# Shaping a minibinder against a SlyX homolog

Our target is a SlyX homolog from Gammaproteobacteria, and our binder has 94 residues.

Target sequence: MNYDERITELESRVAFQEDALDKLSDVIAQQDKTIMDLEKMIRVLHDQVKKVDHSGQSGIHNEPPPPHY

Starting binder: MEEEIEELKERAEELKEEFERLIEKFDRRIVSWESLKAILKSLSDDDDDDGDDDDIEEIFYDIIEYIEERIQAAKAARADAEDAEAFIELLLEQ

Modelled complex:
Amino acid sequence: MNYDERITELESRVAFQEDALDKLSDVIAQQDKTIMDLEKMIRVLHDQVKKVDHSGQSGIHNEPPPPHY
Amino acid sequence: MEEEIEELKERAEELKEEFERLIEKFDRRIVSWESLKAILKSLSDDDDDDGDDDDIEEIFYDIIEYIEERIQAAKAARADAEDAEAFIELLLEQ
């Protein structure tokens, strides 16, 4: 393999890894959003369970939103 | 020409460090998912109060299963980052 071909191959491999980094970073961002949404929903559910234990009567019908992808 | 290869190797070193940071970030998300799962299982165990409602228990089960799928996705992505880091290590040895 001549020198120009080695440089071209190395450039291609680096560019491939930059693309992989971007894709994996997107996975992190998607998981962060879903974790944050679920944390809020679970906190609301936890607080509702506590209120039912103390109050006994509450006509609260909460439909949690579906999980996000 | 030697300068061009050196610049590409410097970029590869930066990428290796970025993948190492991603591995740590995925580890933290796995911990977060496991924590949410534990909280949700604790809430499901309190269904003895007035819980005649099988629909609510099904919803807790579905959410827990979804969280388990997210844990596996995070683990798979973490493994991809480890593979990328190992591949960069081989590039740097050339």

Every structure and binding effect discussed here is computed, not measured.

The binder lays two helices along a long target helix. From its first helix, Ile5, Leu8, Phe19, Leu22, Phe26, Trp33 and Leu36 cover a greasy stripe running from the target's Ile7 to Ile42. Binder Arg11 and Arg29 form salt bridges with target Glu18 and Asp32, while the second helix flanks the stripe.

We compare each mutant with the parent sequence, the best design so far, and carry its swaps forward only if it improves on that parent.

## 1. A77M/L91Y

Is the binder with A77M/L91Y weaker or stronger? Much weaker, by prediction. Met77 presses on the target's Leu24 and Val27, which alanine only grazed, and Tyr91 reaches target Leu10 as well as Arg13. But binder Phe19 and Leu22 lose target Leu24 and Leu21, respectively. Bulk on the second helix may be dislodging the first.

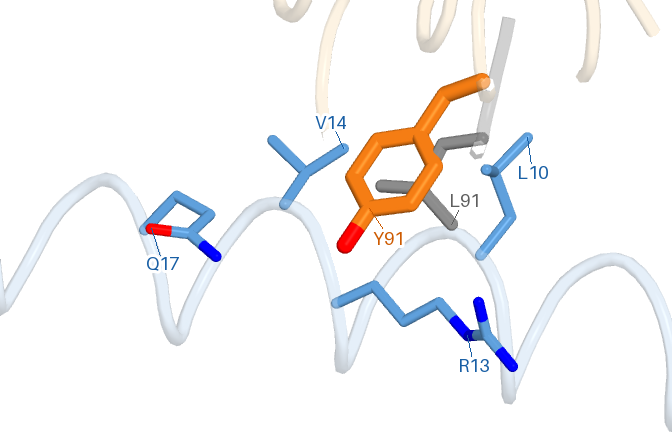
L91Y beside target Leu10, Arg13, Val14 and Gln17, with the old side chain gray, the new one orange and the target blue. Dashes in these pictures mark polar contacts in a single prediction; the description keeps to bonds found in a majority of the models.

## 2. R29L/Y66F

Say we engineer in R29L/Y66F: gain, loss, or no real change? No real predicted change. Leu29 gives up the salt bridge but lies against the target's Ile28, Gln31 and Asp32, while Phe66 keeps tyrosine's hold on Thr34 and Leu38. Neither the bridge nor the hydroxyl seems essential.

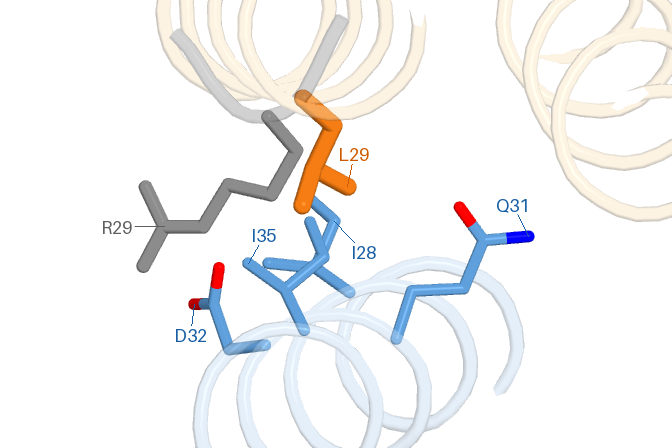
R29L with target Ile28, Gln31, Asp32 and Ile35.

## 3. Y66S/L91V

Which way does Y66S/L91V shift affinity? Sharply downward, in the model. Val91 still meets the target's Arg13, but little Ser66 lets go of Thr34 and Leu38. The missing ring is the natural suspect, although valine may share the blame.

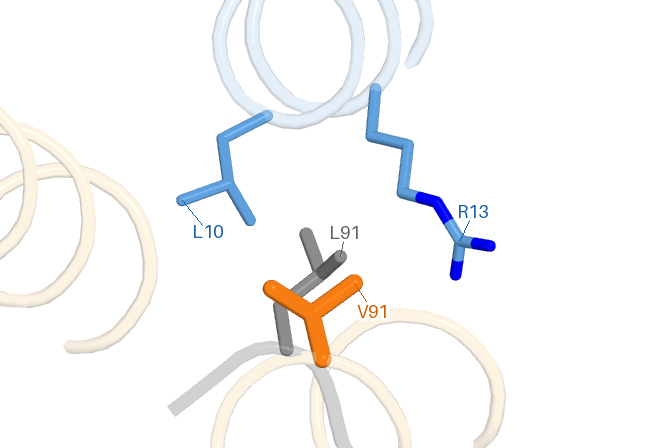
L91V near target Leu10 and Arg13.

## 4. L43E/A74Q

Weaker or stronger with L43E/A74Q? Far weaker, the prediction says. Glu43 adds a hydrogen bond to the target's His46, and Gln74 rests on Gln31, which alanine hardly reached. Yet binder Phe19 and Leu22 lose the same contacts as in mutant 1, so these local gains may cost central packing.

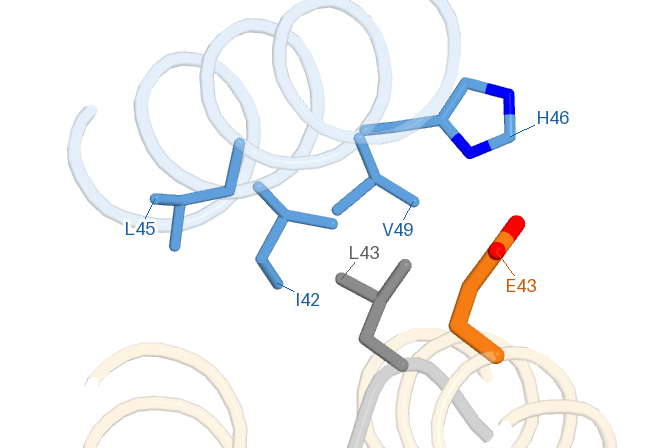
L43E among target Ile42, Leu45, His46 and Val49.

## 5. R29P/L43E

Suppose we introduce R29P/L43E. Does binding gain, lose or hold? A loss is predicted. Glu43 again hydrogen-bonds to the target's His46, while Pro29 drops the salt bridge and only brushes Gln31, Asp32 and Ile35. Since leucine was tolerated at 29, lost packing or proline's disruption of the helix is likelier to matter than lost charge.

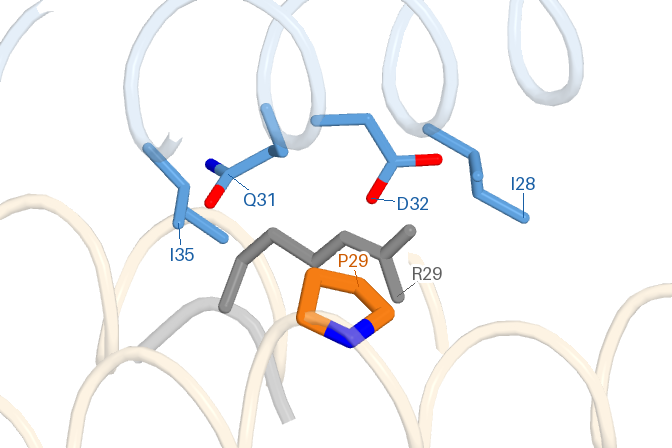
R29P facing target Ile28, Gln31, Asp32 and Ile35.

## 6. M1V/L22T

Where does M1V/L22T move affinity? In neither direction, by prediction. Val1 settles on the target's Tyr3 and Ile7, where methionine only skimmed Ile7. The smaller, more polar Thr22 keeps target Leu24 but releases Leu21. Gain and loss may cancel.

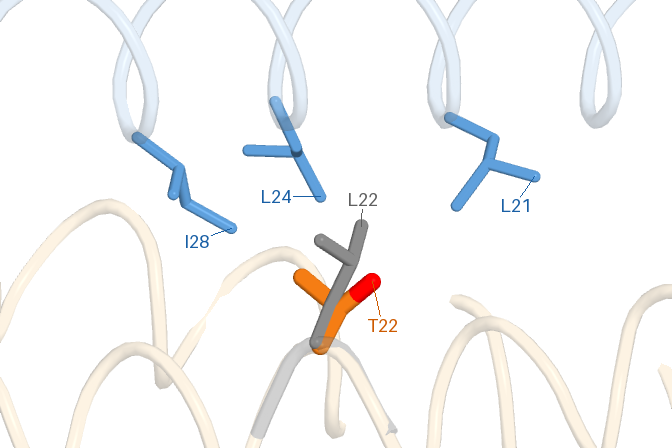
L22T by target Leu21, Leu24 and Ile28, with the old binder overlaid on the new pose.

## 7. M1L/L15F

Is the M1L/L15F binder weaker or stronger? Much weaker, as modelled. Leu1 makes the contacts valine just made, which turns suspicion toward Phe15. It reaches the target's Val14 and Leu21 in addition to Glu18, but binder Arg11 stops packing against Glu18. A ring may crowd this partly charged spot.

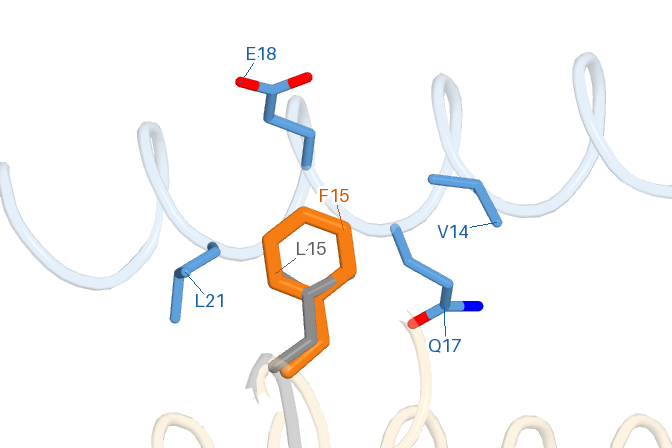
L15F amid target Val14, Gln17, Glu18 and Leu21.

## 8. Y66F/F87E

Say we build Y66F/F87E: gain, loss, or no real change? A predicted gain, so both swaps enter the parent sequence. Phe66 keeps the target's Thr34 but leaves Leu38. Glu87 only grazes Arg13 and Gln17, where phenylalanine packed, and binder Gln94 gains a hydrogen bond to Arg13. An acid plausibly suits that positive neighbor, though neither swap is tested alone.

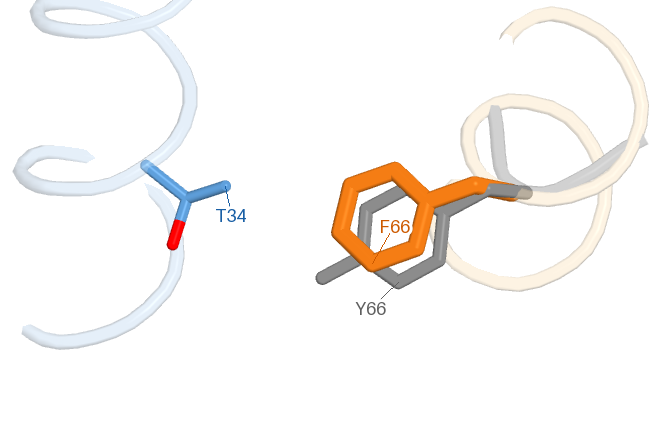
Y66F at target Thr34, with the old binder overlaid on the new pose.

## 9. E4I/L36I

Which way does affinity go with E4I/L36I? It likely stays put, the model says. Ile4 meets the target's Ile7, as glutamate did. Ile36 adds Ile35 to leucine's contacts with Glu39 and Ile42, but binder Leu43 slips off target Leu45 and His46, perhaps offsetting that.

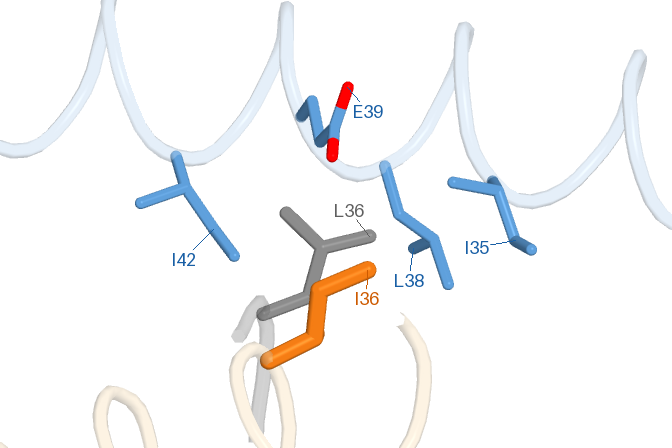
L36I against target Ile35, Leu38, Glu39 and Ile42.

## 10. E4M/K25R

Weaker or stronger with E4M/K25R? Neither, by prediction. Met4 still covers the target's Ile7, and Arg25 covers Ile28 as lysine did. The carbon stems of these side chains probably provide the packing, whatever their tips.

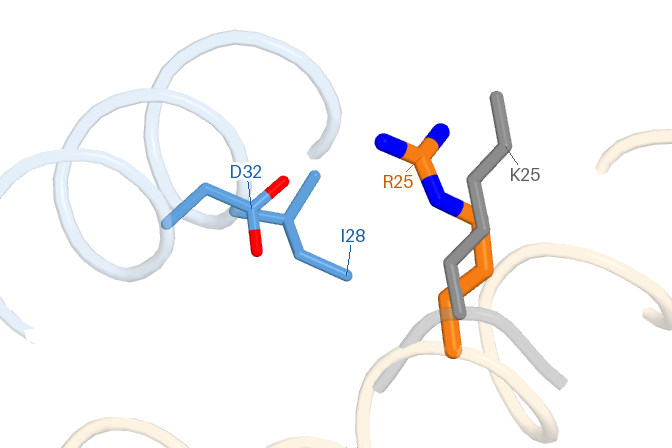
K25R near target Ile28 and Asp32.

## 11. M1Y/A12I

Put in M1Y/A12I, and does binding gain, lose or hold? It is predicted to lose. Tyr1 keeps the target's Tyr3 and adds a hydrogen bond to Asp4, while Ile12 presses on Val14, which alanine barely reached. However, binder Ile5 and Leu91 both leave target Leu10, suggesting that the added bulk unseats this end.

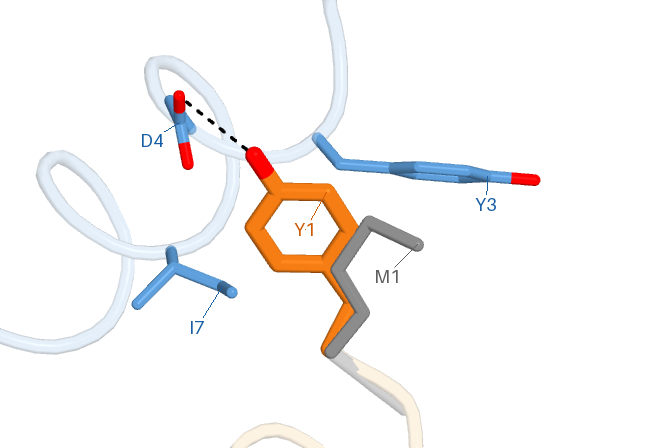
M1Y beside target Tyr3, Asp4 and Ile7.

## 12. I59S/F60V

In which direction does I59S/F60V push affinity? Neither, as computed. Position 59 has no lasting target contact before or after. Val60 loses phenylalanine's contact with the target's Leu45, which appears to be peripheral.

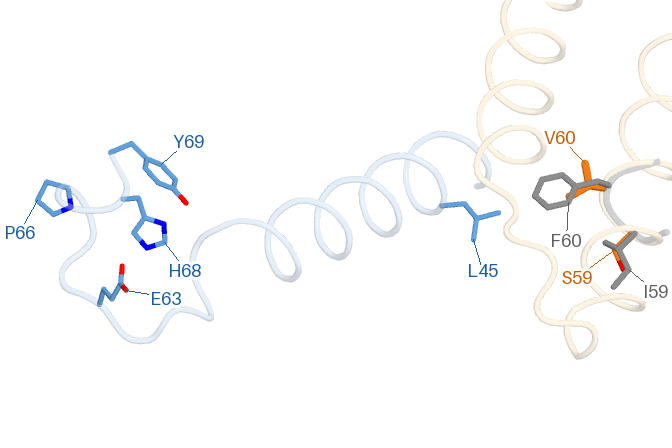
F60V and I59S, shown with target Leu45, Glu63, Pro66, His68 and Tyr69.

## 13. E87Y/I88T

Is the binder with E87Y/I88T weaker or stronger? Predicted binding is about the same. Tyr87 lies against the target's Arg13 and Gln17 and hydrogen-bonds to Arg13, replacing binder Gln94's bond. Thr88 trades packing on Gln17 for a hydrogen bond. This polar patch seems to accept several kinds of partner.

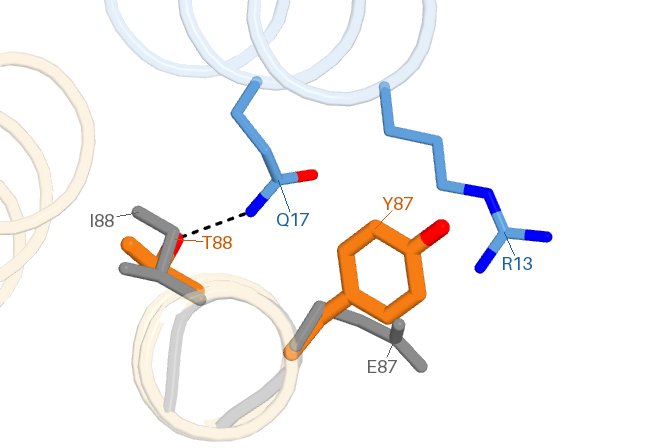
E87Y and I88T with target Arg13 and Gln17.

## 14. L43Q/A77V

Say we try L43Q/A77V: gain, loss, or no real change? A large predicted loss. Gln43 keeps the target's His46 but abandons hydrophobic Leu45 and Val49. Val77 pushes against Leu24 and Val27, and binder Phe19 and Leu22 lose contacts just as they did with Met77. Both a polar 43 and a larger 77 have now accompanied losses repeatedly, so either could be responsible.

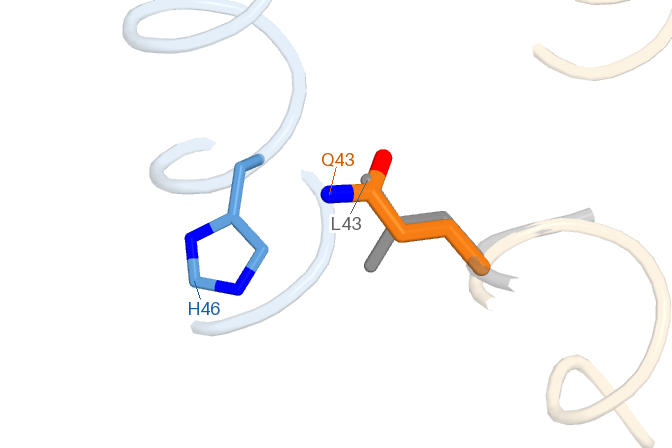
L43Q at target His46, with the old binder overlaid on the new pose.

## 15. D55Y/I56M

Which way does D55Y/I56M shift affinity? No shift is predicted. Neither position holds the target steadily before or after, so the new side chains have little to act on.

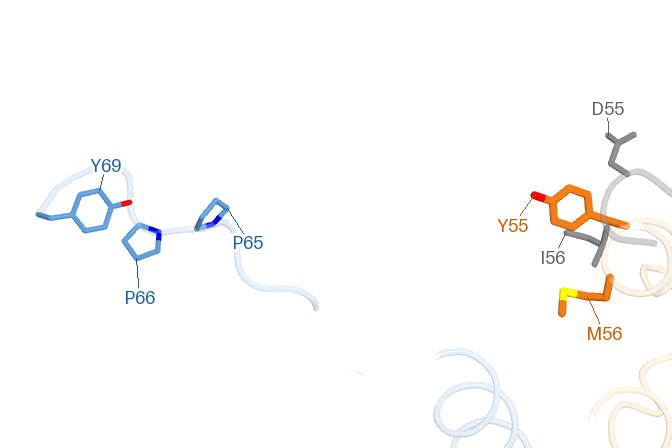
D55Y and I56M, shown with target Pro65, Pro66 and Tyr69.

## 16. L15Q/W33F

Weaker or stronger with L15Q/W33F? Stronger, by prediction, and both swaps join the parent sequence. Where leucine only packed against the target's Glu18, Gln15 hydrogen-bonds to it and to Val14's backbone, while touching Val14 and Leu21. Phe33 loses tryptophan's hydrogen bond to Gln31, but keeps the packing on Gln31, Thr34 and Ile35 and adds Leu38. A flexible amide and a compact ring may each fit better, but we cannot divide the credit.

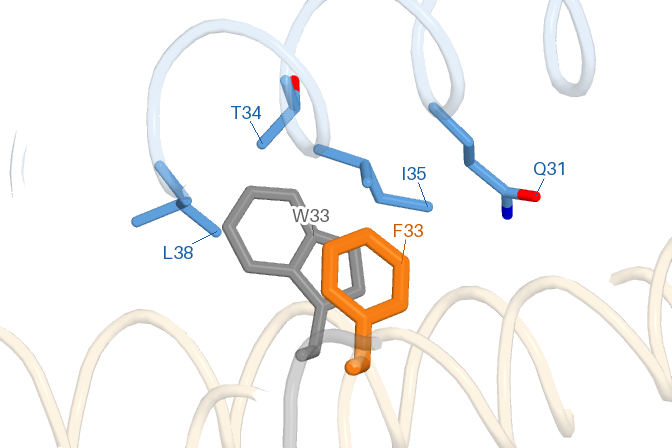
W33F against target Gln31, Thr34, Ile35 and Leu38.

## 17. I56L/A77S

Suppose we make I56L/A77S. Gain, loss, or no real change? No real change is predicted. Leu56, at a previously detached position, merely brushes the target's Leu45 and Gln48. Ser77 skims Leu24 and Val27 as alanine did, consistent with a site that has room only for small residues.

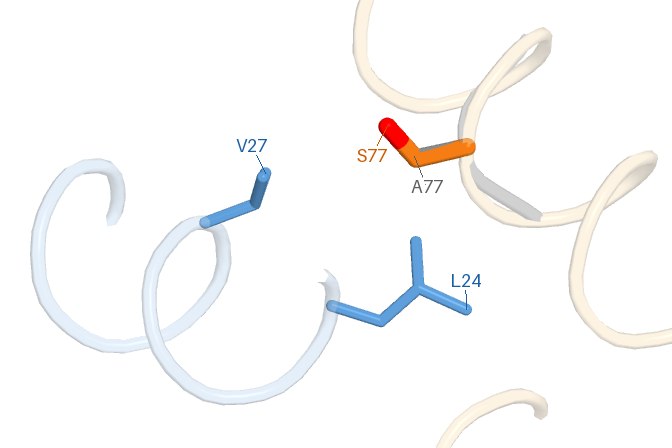
A77S facing target Leu24 and Val27.

## What this target wants

The best design is mutant 16, which carries L15Q/W33F/Y66F/F87E and is predicted to bind better than the start.

Final binder: MEEEIEELKERAEEQKEEFERLIEKFDRRIVSFESLKAILKSLSDDDDDDGDDDDIEEIFYDIIEFIEERIQAAKAARADAEDAEAEIELLLEQ

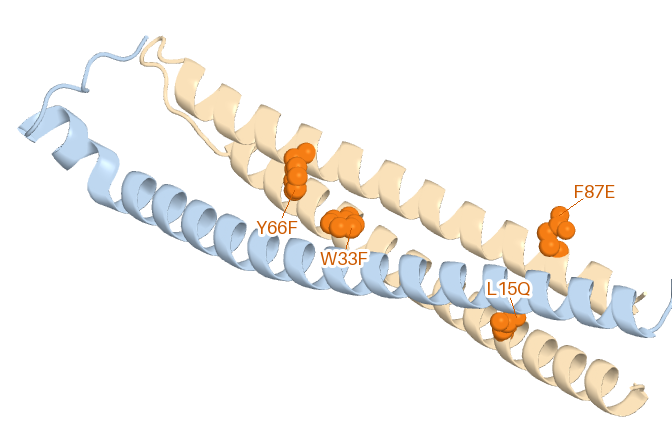
The final complex, with the target pale blue, the binder pale orange and the changed side chains as orange spheres.

The predictions favor continuous hydrophobic cover of the target's stripe. Binder Ile5 and Leu8 cover Ile7 and Leu10; Phe19, Leu22 and Phe26 cover Leu21 through Ile28; and Phe33, Leu36 and an aromatic at 66 cover Thr34 through Ile42. Leucine remains the safest choice at binder positions 43 and 91.

Along the edges, the models favor polar partners: binder Arg11 and Gln15 for target Glu18, and Glu87, which forms a salt bridge in the final model, for Arg13. Binder positions 4, 55, 56, 59 and 60 look permissive.

Because swaps came in pairs, the warnings are inferences. The predictions favor keeping binder positions 12, 74 and 77 small, and avoiding a bulky ring at 15, proline at 29, a polar residue at 43 and a tiny one at 66. Above all, they favor preserving the existing packing, since extra contacts repeatedly fail to help when the first helix loses its own.